The starting design was an antibody Fv set against elongation factor Tu from Kosakonia, in a sequence that may represent just one domain of the protein. Every structure and outcome described here is a computed prediction, and none comes from a binding experiment.

Target sequence: MRKIYASIKLLDKENGGRASPIPPVQFRCLLLFAGVKELSAYPYDCRIFFEEGDKGVDPGEEIDNVPIAFLSPEKIFPYIQVGTSFTIRDGKIIGDGVITSIDSCI

Starting Fv: VH: QVHLQQSGAELLRPGTSVKMSCKASGYTFTNYFIGWTKQRPGHGLEWIGDIYPGYDYINYNEKFKGKATLTADKSSSTAYMQFSSLTSEDSAIYYCARTTMIDGRYLITDYWGQGTSVTVSS VL: DIILTQDELSNPVTSGESVSISCRSSKSLYHEVFGNELNWFLQRPGQSPQLLIYLASKRFSGVSDRFSGSGSGTDFTLEISRVKAEDVGVYYCQQSLYFPPTFGGGTKLEIK

A model of the two together, with the target as the first chain:
Amino acid sequence: MRKIYASIKLLDKENGGRASPIPPVQFRCLLLFAGVKELSAYPYDCRIFFEEGDKGVDPGEEIDNVPIAFLSPEKIFPYIQVGTSFTIRDGKIIGDGVITSIDSCI
Amino acid sequence: QVHLQQSGAELLRPGTSVKMSCKASGYTFTNYFIGWTKQRPGHGLEWIGDIYPGYDYINYNEKFKGKATLTADKSSSTAYMQFSSLTSEDSAIYYCARTTMIDGRYLITDYWGQGTSVTVSS
Amino acid sequence: DIILTQDELSNPVTSGESVSISCRSSKSLYHEVFGNELNWFLQRPGQSPQLLIYLASKRFSGVSDRFSGSGSGTDFTLEISRVKAEDVGVYYCQQSLYFPPTFGGGTKLEIK
Repeated sequence: MRKIYASIKLLDKENGGRASPIPPVQFRCLLLFAGVKELSAYPYDCRIFFEEGDKGVDPGEEIDNVPIAFLSPEKIFPYIQVGTSFTIRDGKIIGDGVITSIDSCI
Repeated sequence: QVHLQQSGAELLRPGTSVKMSCKASGYTFTNYFIGWTKQRPGHGLEWIGDIYPGYDYINYNEKFKGKATLTADKSSSTAYMQFSSLTSEDSAIYYCARTTMIDGRYLITDYWGQGTSVTVSS
Repeated sequence: DIILTQDELSNPVTSGESVSISCRSSKSLYHEVFGNELNWFLQRPGQSPQLLIYLASKRFSGVSDRFSGSGSGTDFTLEISRVKAEDVGVYYCQQSLYFPPTFGGGTKLEIK
């Protein structure tokens, strides 16, 4: 199952982020890989999904090892690696992240 | 047990607005989505949007953006949907329903309210 | 938006028979992480919908083992064995993989 793990950091409200936490459920959002030439033209649909017992992520908080799956993994996985950065979008930029590990096993 | 009690039937004039309610009981209100679905004869079921109460996390079907407004009141465990600028096309039964997480990752819609009938007279 | 197509049943069903209800998706509903996000609901006359099957094949708690779901990708089937009077109503498939979630047009089950 192809997924990444990432360290993510949310903007606080004062810097244009969300006013409330991301809830501890599947969170649909878009990731933009501005530094990856093949992927930089538009953002990609994904789900951030939390493990059982996890808490949500507060504005301004950084959290490690968060699993993320893409709706179109075949378009993305050839061009990403550990250390690849991205912005997180849900109607607006709400944060950013960096890939910390990649599970490419199908 | 889980129960969703919806507000009563509405008879309304075109161009007005309506706000309907969905009161939850038997579970922790802030831990689940409440979604809204329109049922109109001959048009099946249409998903309007959902809200994760207390988390300003609201998702709308693009078709209903600007038309529907979803809110929730944690203190009364009640979700609301407001429709604006009513037309005869808005005459329908509107359901609220709860979405729960199973196995830590799968979202399923498991319980539905009884529906609110809205009639917009011309 | 994803279109789900459900065929009509051509005739009322005899009590005790088995019936199959089809649902076809305009796009594959299989995902390697999330599975087949295709659900089945029953709406009995005068009632709200109720969940029968999720993830294409998993029965919801309390649902009779006379109901079984199968299929993957674009083609899905709900099987109802030994149909009873209480099974009368409209059966809807729903996909939840792609946003927005969408429903099929429904398949009416009647007993003669």

Residues are numbered sequentially along each chain, not by an antibody scheme. The heavy chain lay across a proline-rich target loop and the strand following it. Heavy-chain Y55 covered target P21 through P24, while heavy-chain F33, Y52 and Y57 gathered around target P23, V25 and F27. From CDR-H3, heavy-chain R105 and L107 reached target Q26.

The light chain held the neighbouring surface. Light-chain E32 and E37 formed salt bridges with target R2 and R47, respectively, and light-chain V33 and F34 rested near target F49 and A69. Light-chain H31 and Y98 met target L71, and the backbone of light-chain S96 and L97 hydrogen-bonded to target R28 and R47. Each round was compared with the baseline, the best design up to that point.

## Round 1: CDR-H1 and CDR-H3

Heavy-chain F33Y, M101L and R105K went in together, and the modelled interface deteriorated. The changes in contact were modest. Heavy-chain Y33 still lay against target V25, and heavy-chain K105 kept the backbone hydrogen bond to target Q26 while no longer placing a positive charge near target K3. Heavy-chain L101 lost the methionine's faint contact with target P24 and V25. None of this clearly explained the decline, and the starting design stayed as the baseline.

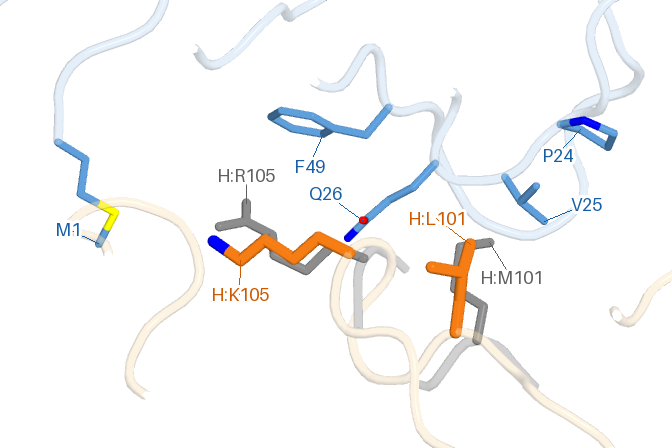
Heavy-chain R105K and M101L near target M1, P24, V25 and Q26, with old side chains in gray, new ones in orange and target residues in blue. Only one of the repeated predictions is pictured each time, with dashes for its possible hydrogen bonds; the description keeps to bonds found in a majority of the models.

## Round 2: CDR-H2 and CDR-L1

With heavy-chain Y52R and Y55A plus light-chain E32R, the modelled interface deteriorated sharply. The Fv could no longer be placed reliably. The tyrosines had covered target P21 through V25, where flat rings suit the prolines, and the glutamate had paired with target R2. Lost packing and charge repulsion were both plausible causes, but the swaps could not be separated, and all were dropped.

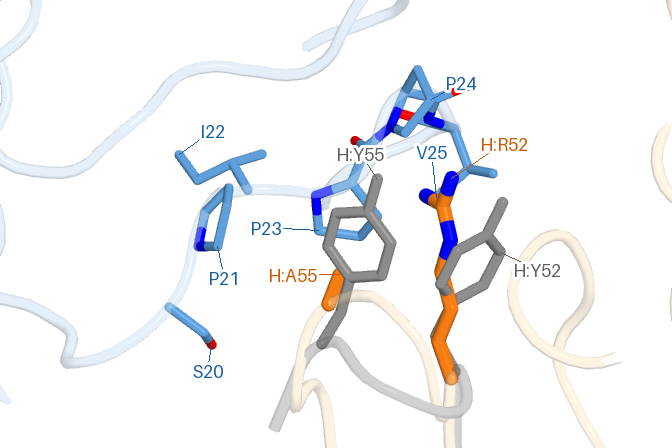
Heavy-chain Y55A and Y52R laid onto the earlier design's pose, beside target S20 through V25.

## Round 3: Heavy-chain 52

Heavy-chain Y52N alone made the modelled interface deteriorate severely. The tyrosine had rested on target P23 and V25, and with asparagine no dependable pose emerged. A small polar amide is probably a poor partner for those nonpolar side chains, since burying it costs hydration and returns little packing. The tyrosine stayed.

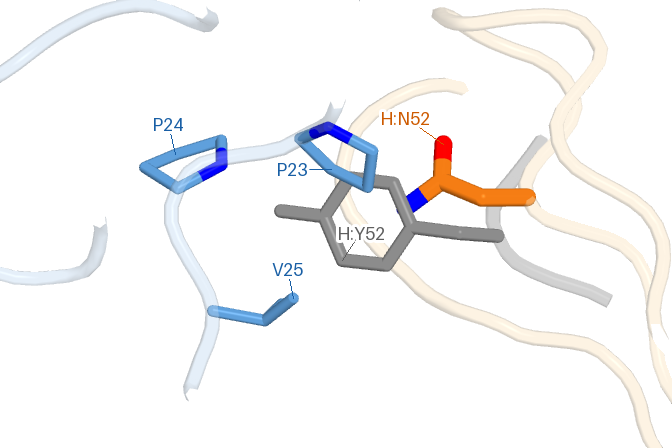
Heavy-chain Y52N beside target P23, P24 and V25.

## Round 4: CDR-H2 and CDR-L3

This round combined heavy-chain Y57S with light-chain L97R and F99Y, and the modelled interface deteriorated greatly. Its geometry was too uncertain to read new contacts. Heavy-chain Y57 had lain against target P23 and F27 and hydrogen-bonded to the backbone of target R28, a span serine could hardly cover. Light-chain L97R put a positive charge near target R28 and R47, while light-chain F99 had only grazed target R28. Any of the swaps might have contributed, and none was kept.

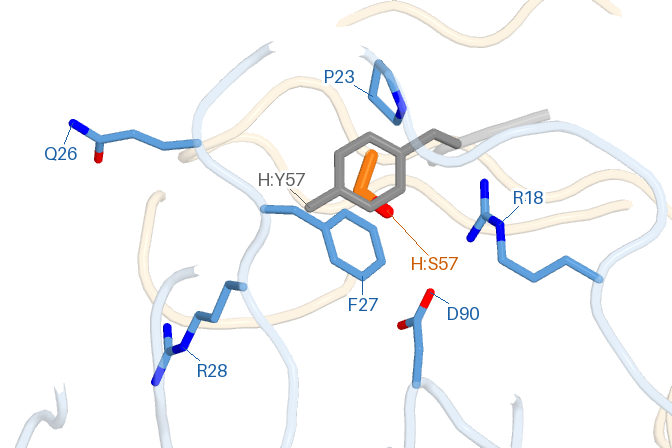
Heavy-chain Y57S among target R18, P23, F27, R28 and D90.

## Round 5: Heavy-chain 107

After heavy-chain L107Y, the modelled interface improved. Leucine had simply leaned on target Q26, whereas tyrosine kept that contact and added a hydrogen bond to the same residue's backbone. Nearby, heavy-chain M101 now met target Q26 and heavy-chain Y57 reached target V25. The ring and its hydroxyl seemed to suit a strand edge that offered both packing surface and an available backbone group. This design became the baseline.

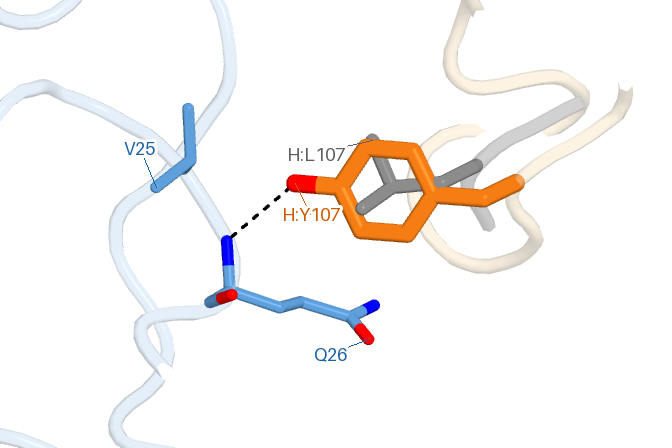
Heavy-chain L107Y next to target V25 and Q26.

## Round 6: Light-chain 37

The swap was light-chain E37Y, and the modelled interface deteriorated drastically. The glutamate had formed a salt bridge with target R47, and the variant had no trustworthy placement. Tyrosine removed the negative charge and added bulk, either of which could have disturbed the site around that arginine. The glutamate was retained.

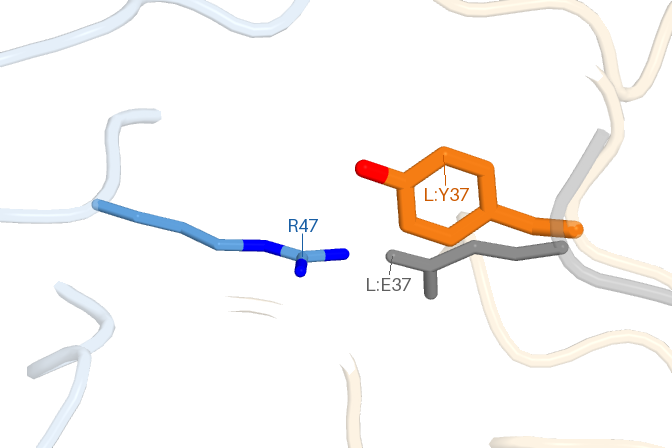
Light-chain E37Y laid onto the earlier design's pose, beside target R47.

## Round 7: CDR-H2, CDR-H3 and CDR-L3

Heavy-chain Y57G and Y106S, together with light-chain L97A, caused the modelled interface to deteriorate steeply. The binding mode became uncertain. Heavy-chain Y106 had made no consistent target contact, and light-chain L97 had hydrogen-bonded through its backbone, which alanine could in principle still do. That left heavy-chain Y57G as the likeliest suspect, because it removed the ring lying on target P23, V25 and F27, though it was not tested alone. The baseline stood.

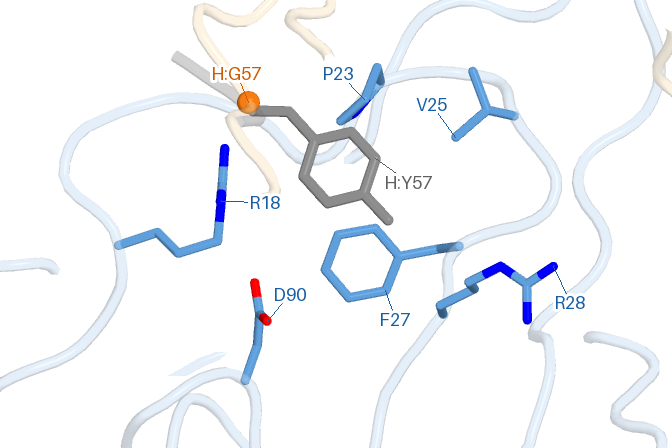
Heavy-chain Y57G laid onto the earlier design's pose, near target P23, V25, F27 and R28.

## Round 8: Light-chain 34

With light-chain F34D, the modelled interface deteriorated by a wide margin. The phenylalanine had nestled against target R47, F49 and A69, while the aspartate made no lasting contact. Light-chain H31 also lost its hydrogen bond to the target F70 backbone and its contact with target L71, and heavy-chain M101 left target Q26. Light-chain F99 did settle against target R28. Despite the nearby arginine, this site appeared to need nonpolar surface more than another acid, and the swap was discarded.

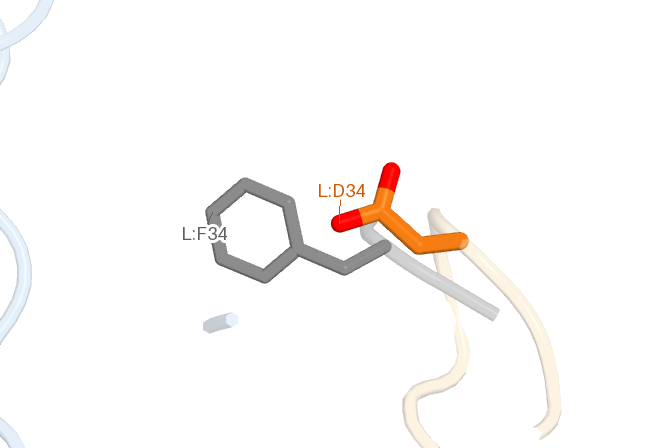
Light-chain F34D with the old binder laid onto the new pose, and no target residue close enough to be drawn.

## Round 9: Heavy-chain 107

Heavy-chain Y107H came next, and the modelled interface deteriorated markedly. Histidine kept both the packing against target Q26 and the hydrogen bond to its backbone, and it also touched target V25. Only the contact between heavy-chain M101 and target Q26 went missing, so the contacts did little to explain so large a drop. The smaller, more polar ring may have fitted less well. Tyrosine remained in the baseline.

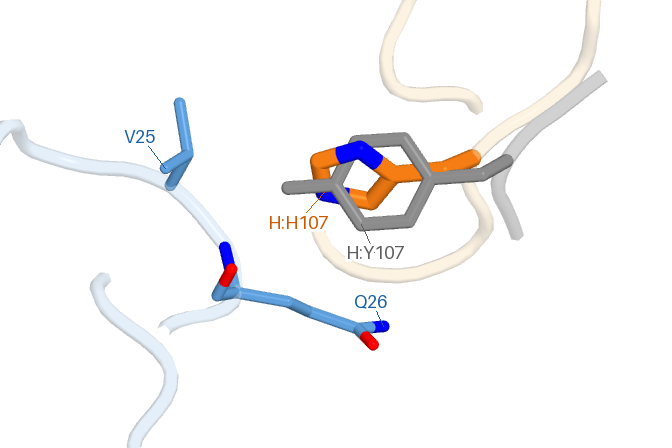
Heavy-chain Y107H against target V25 and Q26.

## Round 10: Heavy-chain 107

The modelled interface deteriorated with heavy-chain Y107F, which was not adopted. Phenylalanine still lay against target Q26, but without a hydroxyl it lost the hydrogen bond to that backbone, and heavy-chain M101 again lost touch with target Q26. Taken with leucine and histidine, this suggested that neither a ring nor a hydrogen bond was enough in itself, and that tyrosine's particular size and reach mattered.

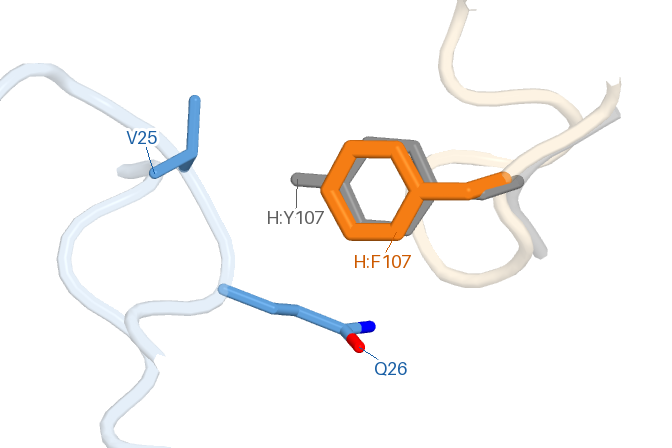
Heavy-chain Y107F beside target V25 and Q26.

## Round 11: Heavy-chain 52

Heavy-chain Y52V left the modelled interface essentially unchanged. Valine held on to target P23 but no longer reached target V25, and heavy-chain M101 came away from target Q26. Since asparagine had fared so poorly here, nonpolar contact with the proline seemed to matter more than an aromatic ring. With nothing gained, the baseline kept its tyrosine.

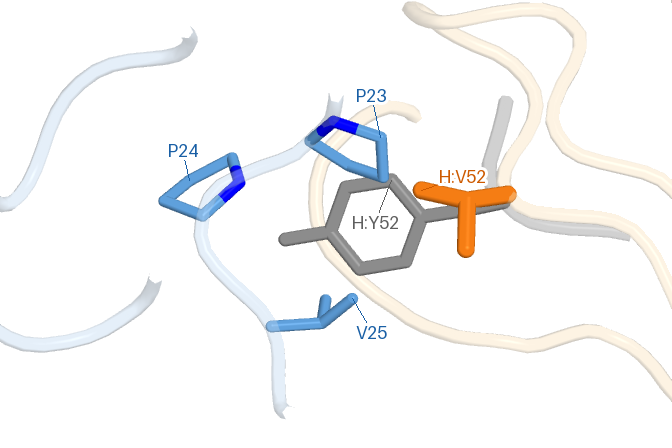
Heavy-chain Y52V next to target P23, P24 and V25.

## Round 12: CDR-H2 and CDR-H3

When heavy-chain Y52M, Y106F and Y107F were combined, the modelled interface deteriorated. Heavy-chain M52 covered target P23 and V25 as tyrosine had, and heavy-chain F106 stayed off the target. Heavy-chain F107 shifted from target Q26 to V25 and made no hydrogen bond. Also lost were the contacts of heavy-chain Y57 with target V25 and heavy-chain M101 with target Q26, along with light-chain L97's hydrogen bond to target R28. Heavy-chain Y107F had been unfavorable alone and could have accounted for the result. The set was dropped.

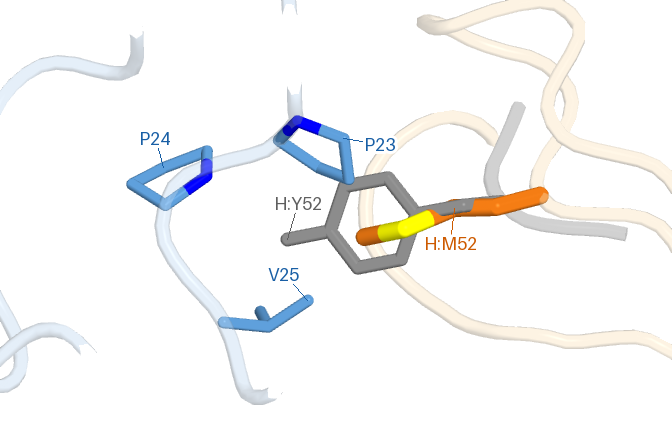
Heavy-chain Y52M over target P23, P24 and V25.

## Round 13: CDR-H2 and CDR-L1

Heavy-chain Y52F and Y57G were paired with light-chain V33Y, and the modelled interface deteriorated heavily. No reliable pose remained. Heavy-chain Y52F preserved a ring for target P23 and V25, but heavy-chain Y57G again stripped away its neighbour's side chain. Light-chain V33Y added bulk where valine had fitted among target M1, K3 and A69. The missing ring or crowding could have been responsible, and the baseline was left as it was.

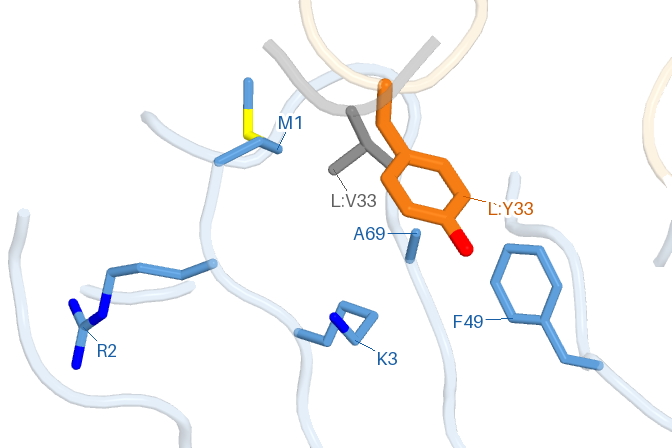
Light-chain V33Y near target M1, R2, K3, F49 and A69.

## Round 14: Light-chain 32

Light-chain E32D shortened the acidic side chain by one carbon, and the modelled interface improved. Aspartate preserved the salt bridge with target R2 and the hydrogen bond to its backbone, while giving up the glutamate's packing against target M1 and R2. The gain was therefore not a matter of more contact. Perhaps the shorter, less flexible side chain held the same polar interactions at lower cost. The swap joined heavy-chain Y107 in the new baseline.

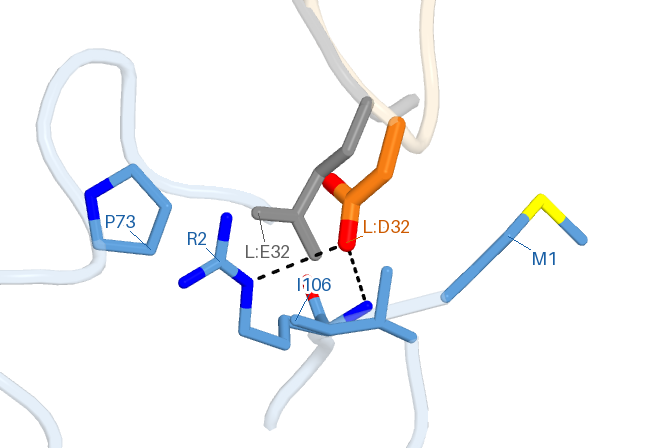
Light-chain E32D near target M1, R2, P73 and I106.

## Round 15: Light-chain 32

On making light-chain D32H, the modelled interface deteriorated sharply. Histidine kept the hydrogen bond to the target R2 backbone and lay against target M1 and R2, but the salt bridge was gone, and light-chain L97 lost a contact with target L71. Across the residues tried here, negative charge looked more valuable than packing. Aspartate stayed.

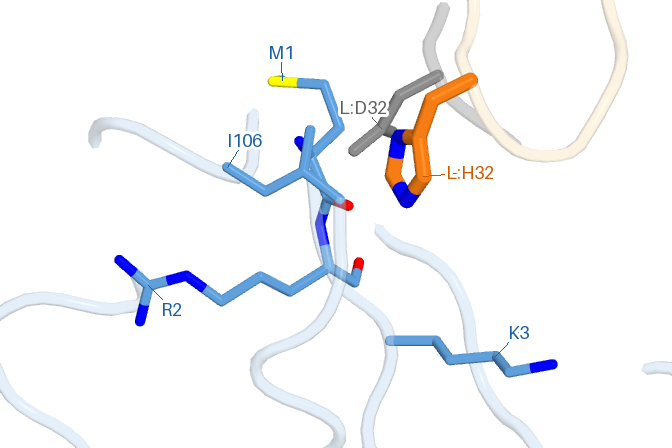
Light-chain D32H beside target M1, R2, K3 and I106.

## Round 16: CDR-H3, CDR-L1 and CDR-L3

Heavy-chain M101S went in with light-chain V33F and Y98F, and the modelled interface deteriorated greatly. The serine did not reach target Q26. Light-chain F33 kept target M1 and A69 but traded target K3 for F49, and neighbouring light-chain D32 lost its hydrogen bond to the target R2 backbone. Light-chain F98 stayed on target L71. The larger residue at light-chain 33 may have displaced CDR-L1, although no swap was isolated. None was carried forward.

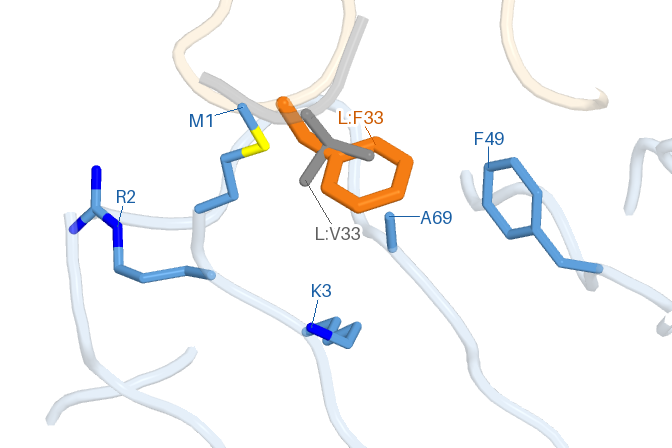
Light-chain V33F among target M1, R2, K3, F49 and A69.

## Round 17: CDR-H1 and CDR-H3

Heavy-chain F33L, M101Y and G104K together made the modelled interface deteriorate severely. Heavy-chain L33 only brushed target V25, which heavy-chain Y101 now touched along with Q26. Heavy-chain K104 skimmed target F50, E51 and E52 without forming a salt bridge. Meanwhile heavy-chain Y57 lost target V25, and light-chain V33 and L97 lost target K3 and L71, respectively. Losses across both chains suggested that the Fv sat slightly differently, and the swaps were set aside.

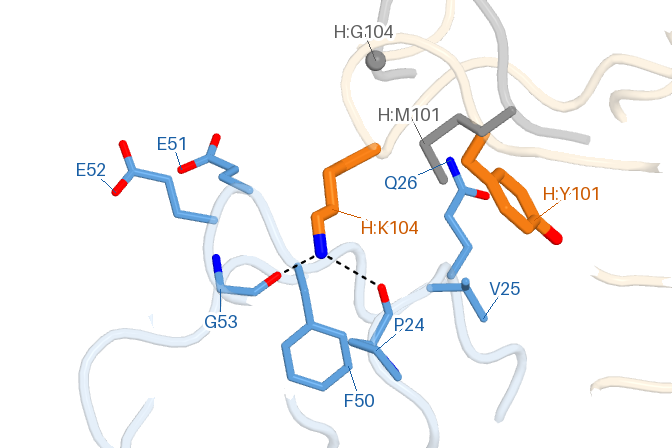
Heavy-chain M101Y and G104K near target P24 through Q26 and F50 through G53.

## Round 18: CDR-L1 and CDR-L3

With light-chain Y30D, Y98F and F99L, the modelled interface improved. Light-chain D30, like the tyrosine before it, made no consistent target contact. Light-chain F98 remained against target L71, and light-chain L99 against target R28, so the contacts did not explain the gain. An extra acid might have suited this arginine-rich surface, and a leucine partner has no use for a hydroxyl, but no single swap could be credited. All three were kept.

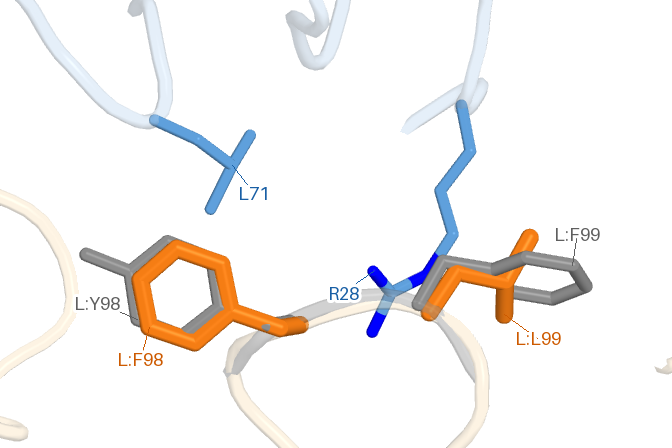
Light-chain Y98F and F99L beside target R28 and L71.

## The final design and what the target wants

The best design overall carried heavy-chain L107Y and light-chain Y30D, E32D, Y98F and F99L. Its modelled interface was confidently placed and greatly improved over the start.

Final Fv: VH: QVHLQQSGAELLRPGTSVKMSCKASGYTFTNYFIGWTKQRPGHGLEWIGDIYPGYDYINYNEKFKGKATLTADKSSSTAYMQFSSLTSEDSAIYYCARTTMIDGRYYITDYWGQGTSVTVSS VL: DIILTQDELSNPVTSGESVSISCRSSKSLDHDVFGNELNWFLQRPGQSPQLLIYLASKRFSGVSDRFSGSGSGTDFTLEISRVKAEDVGVYYCQQSLFLPPTFGGGTKLEIK

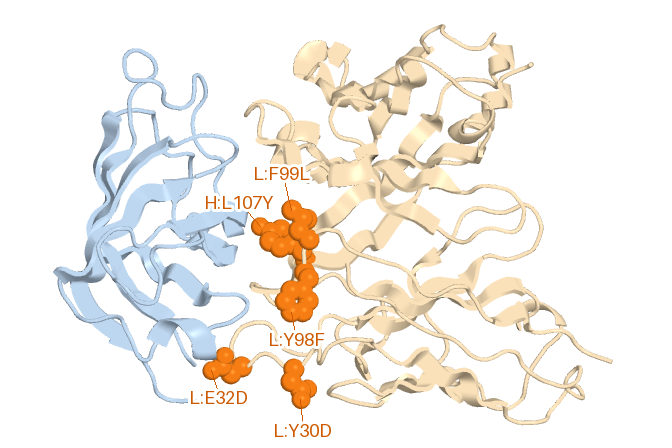
The whole final complex, with the target in pale blue, the binder in pale orange and side chains that differ from the start as orange spheres.

On the heavy chain, the predictions favored nonpolar cover for target P21 through F27. Heavy-chain 52 accepted tyrosine or valine but not asparagine. Heavy-chain Y55 and Y57 looked worth preserving, though they were only replaced alongside other swaps. At heavy-chain 107, tyrosine, packed against target Q26 and hydrogen-bonded to its backbone, outperformed leucine, phenylalanine and histidine.

On the light chain, they favored acids facing the target's arginines: light-chain 32, preferably aspartate, for target R2, and light-chain E37 for target R47. Between these, light-chain F34 supplied a ring for target R47, F49 and A69, while CDR-L3 offered backbone hydrogen bonds to target R28 and R47 and nonpolar contact with target L71. The predictions argued against removing either acid or putting small polar side chains on the nonpolar patches and, less certainly, against enlarging light-chain V33.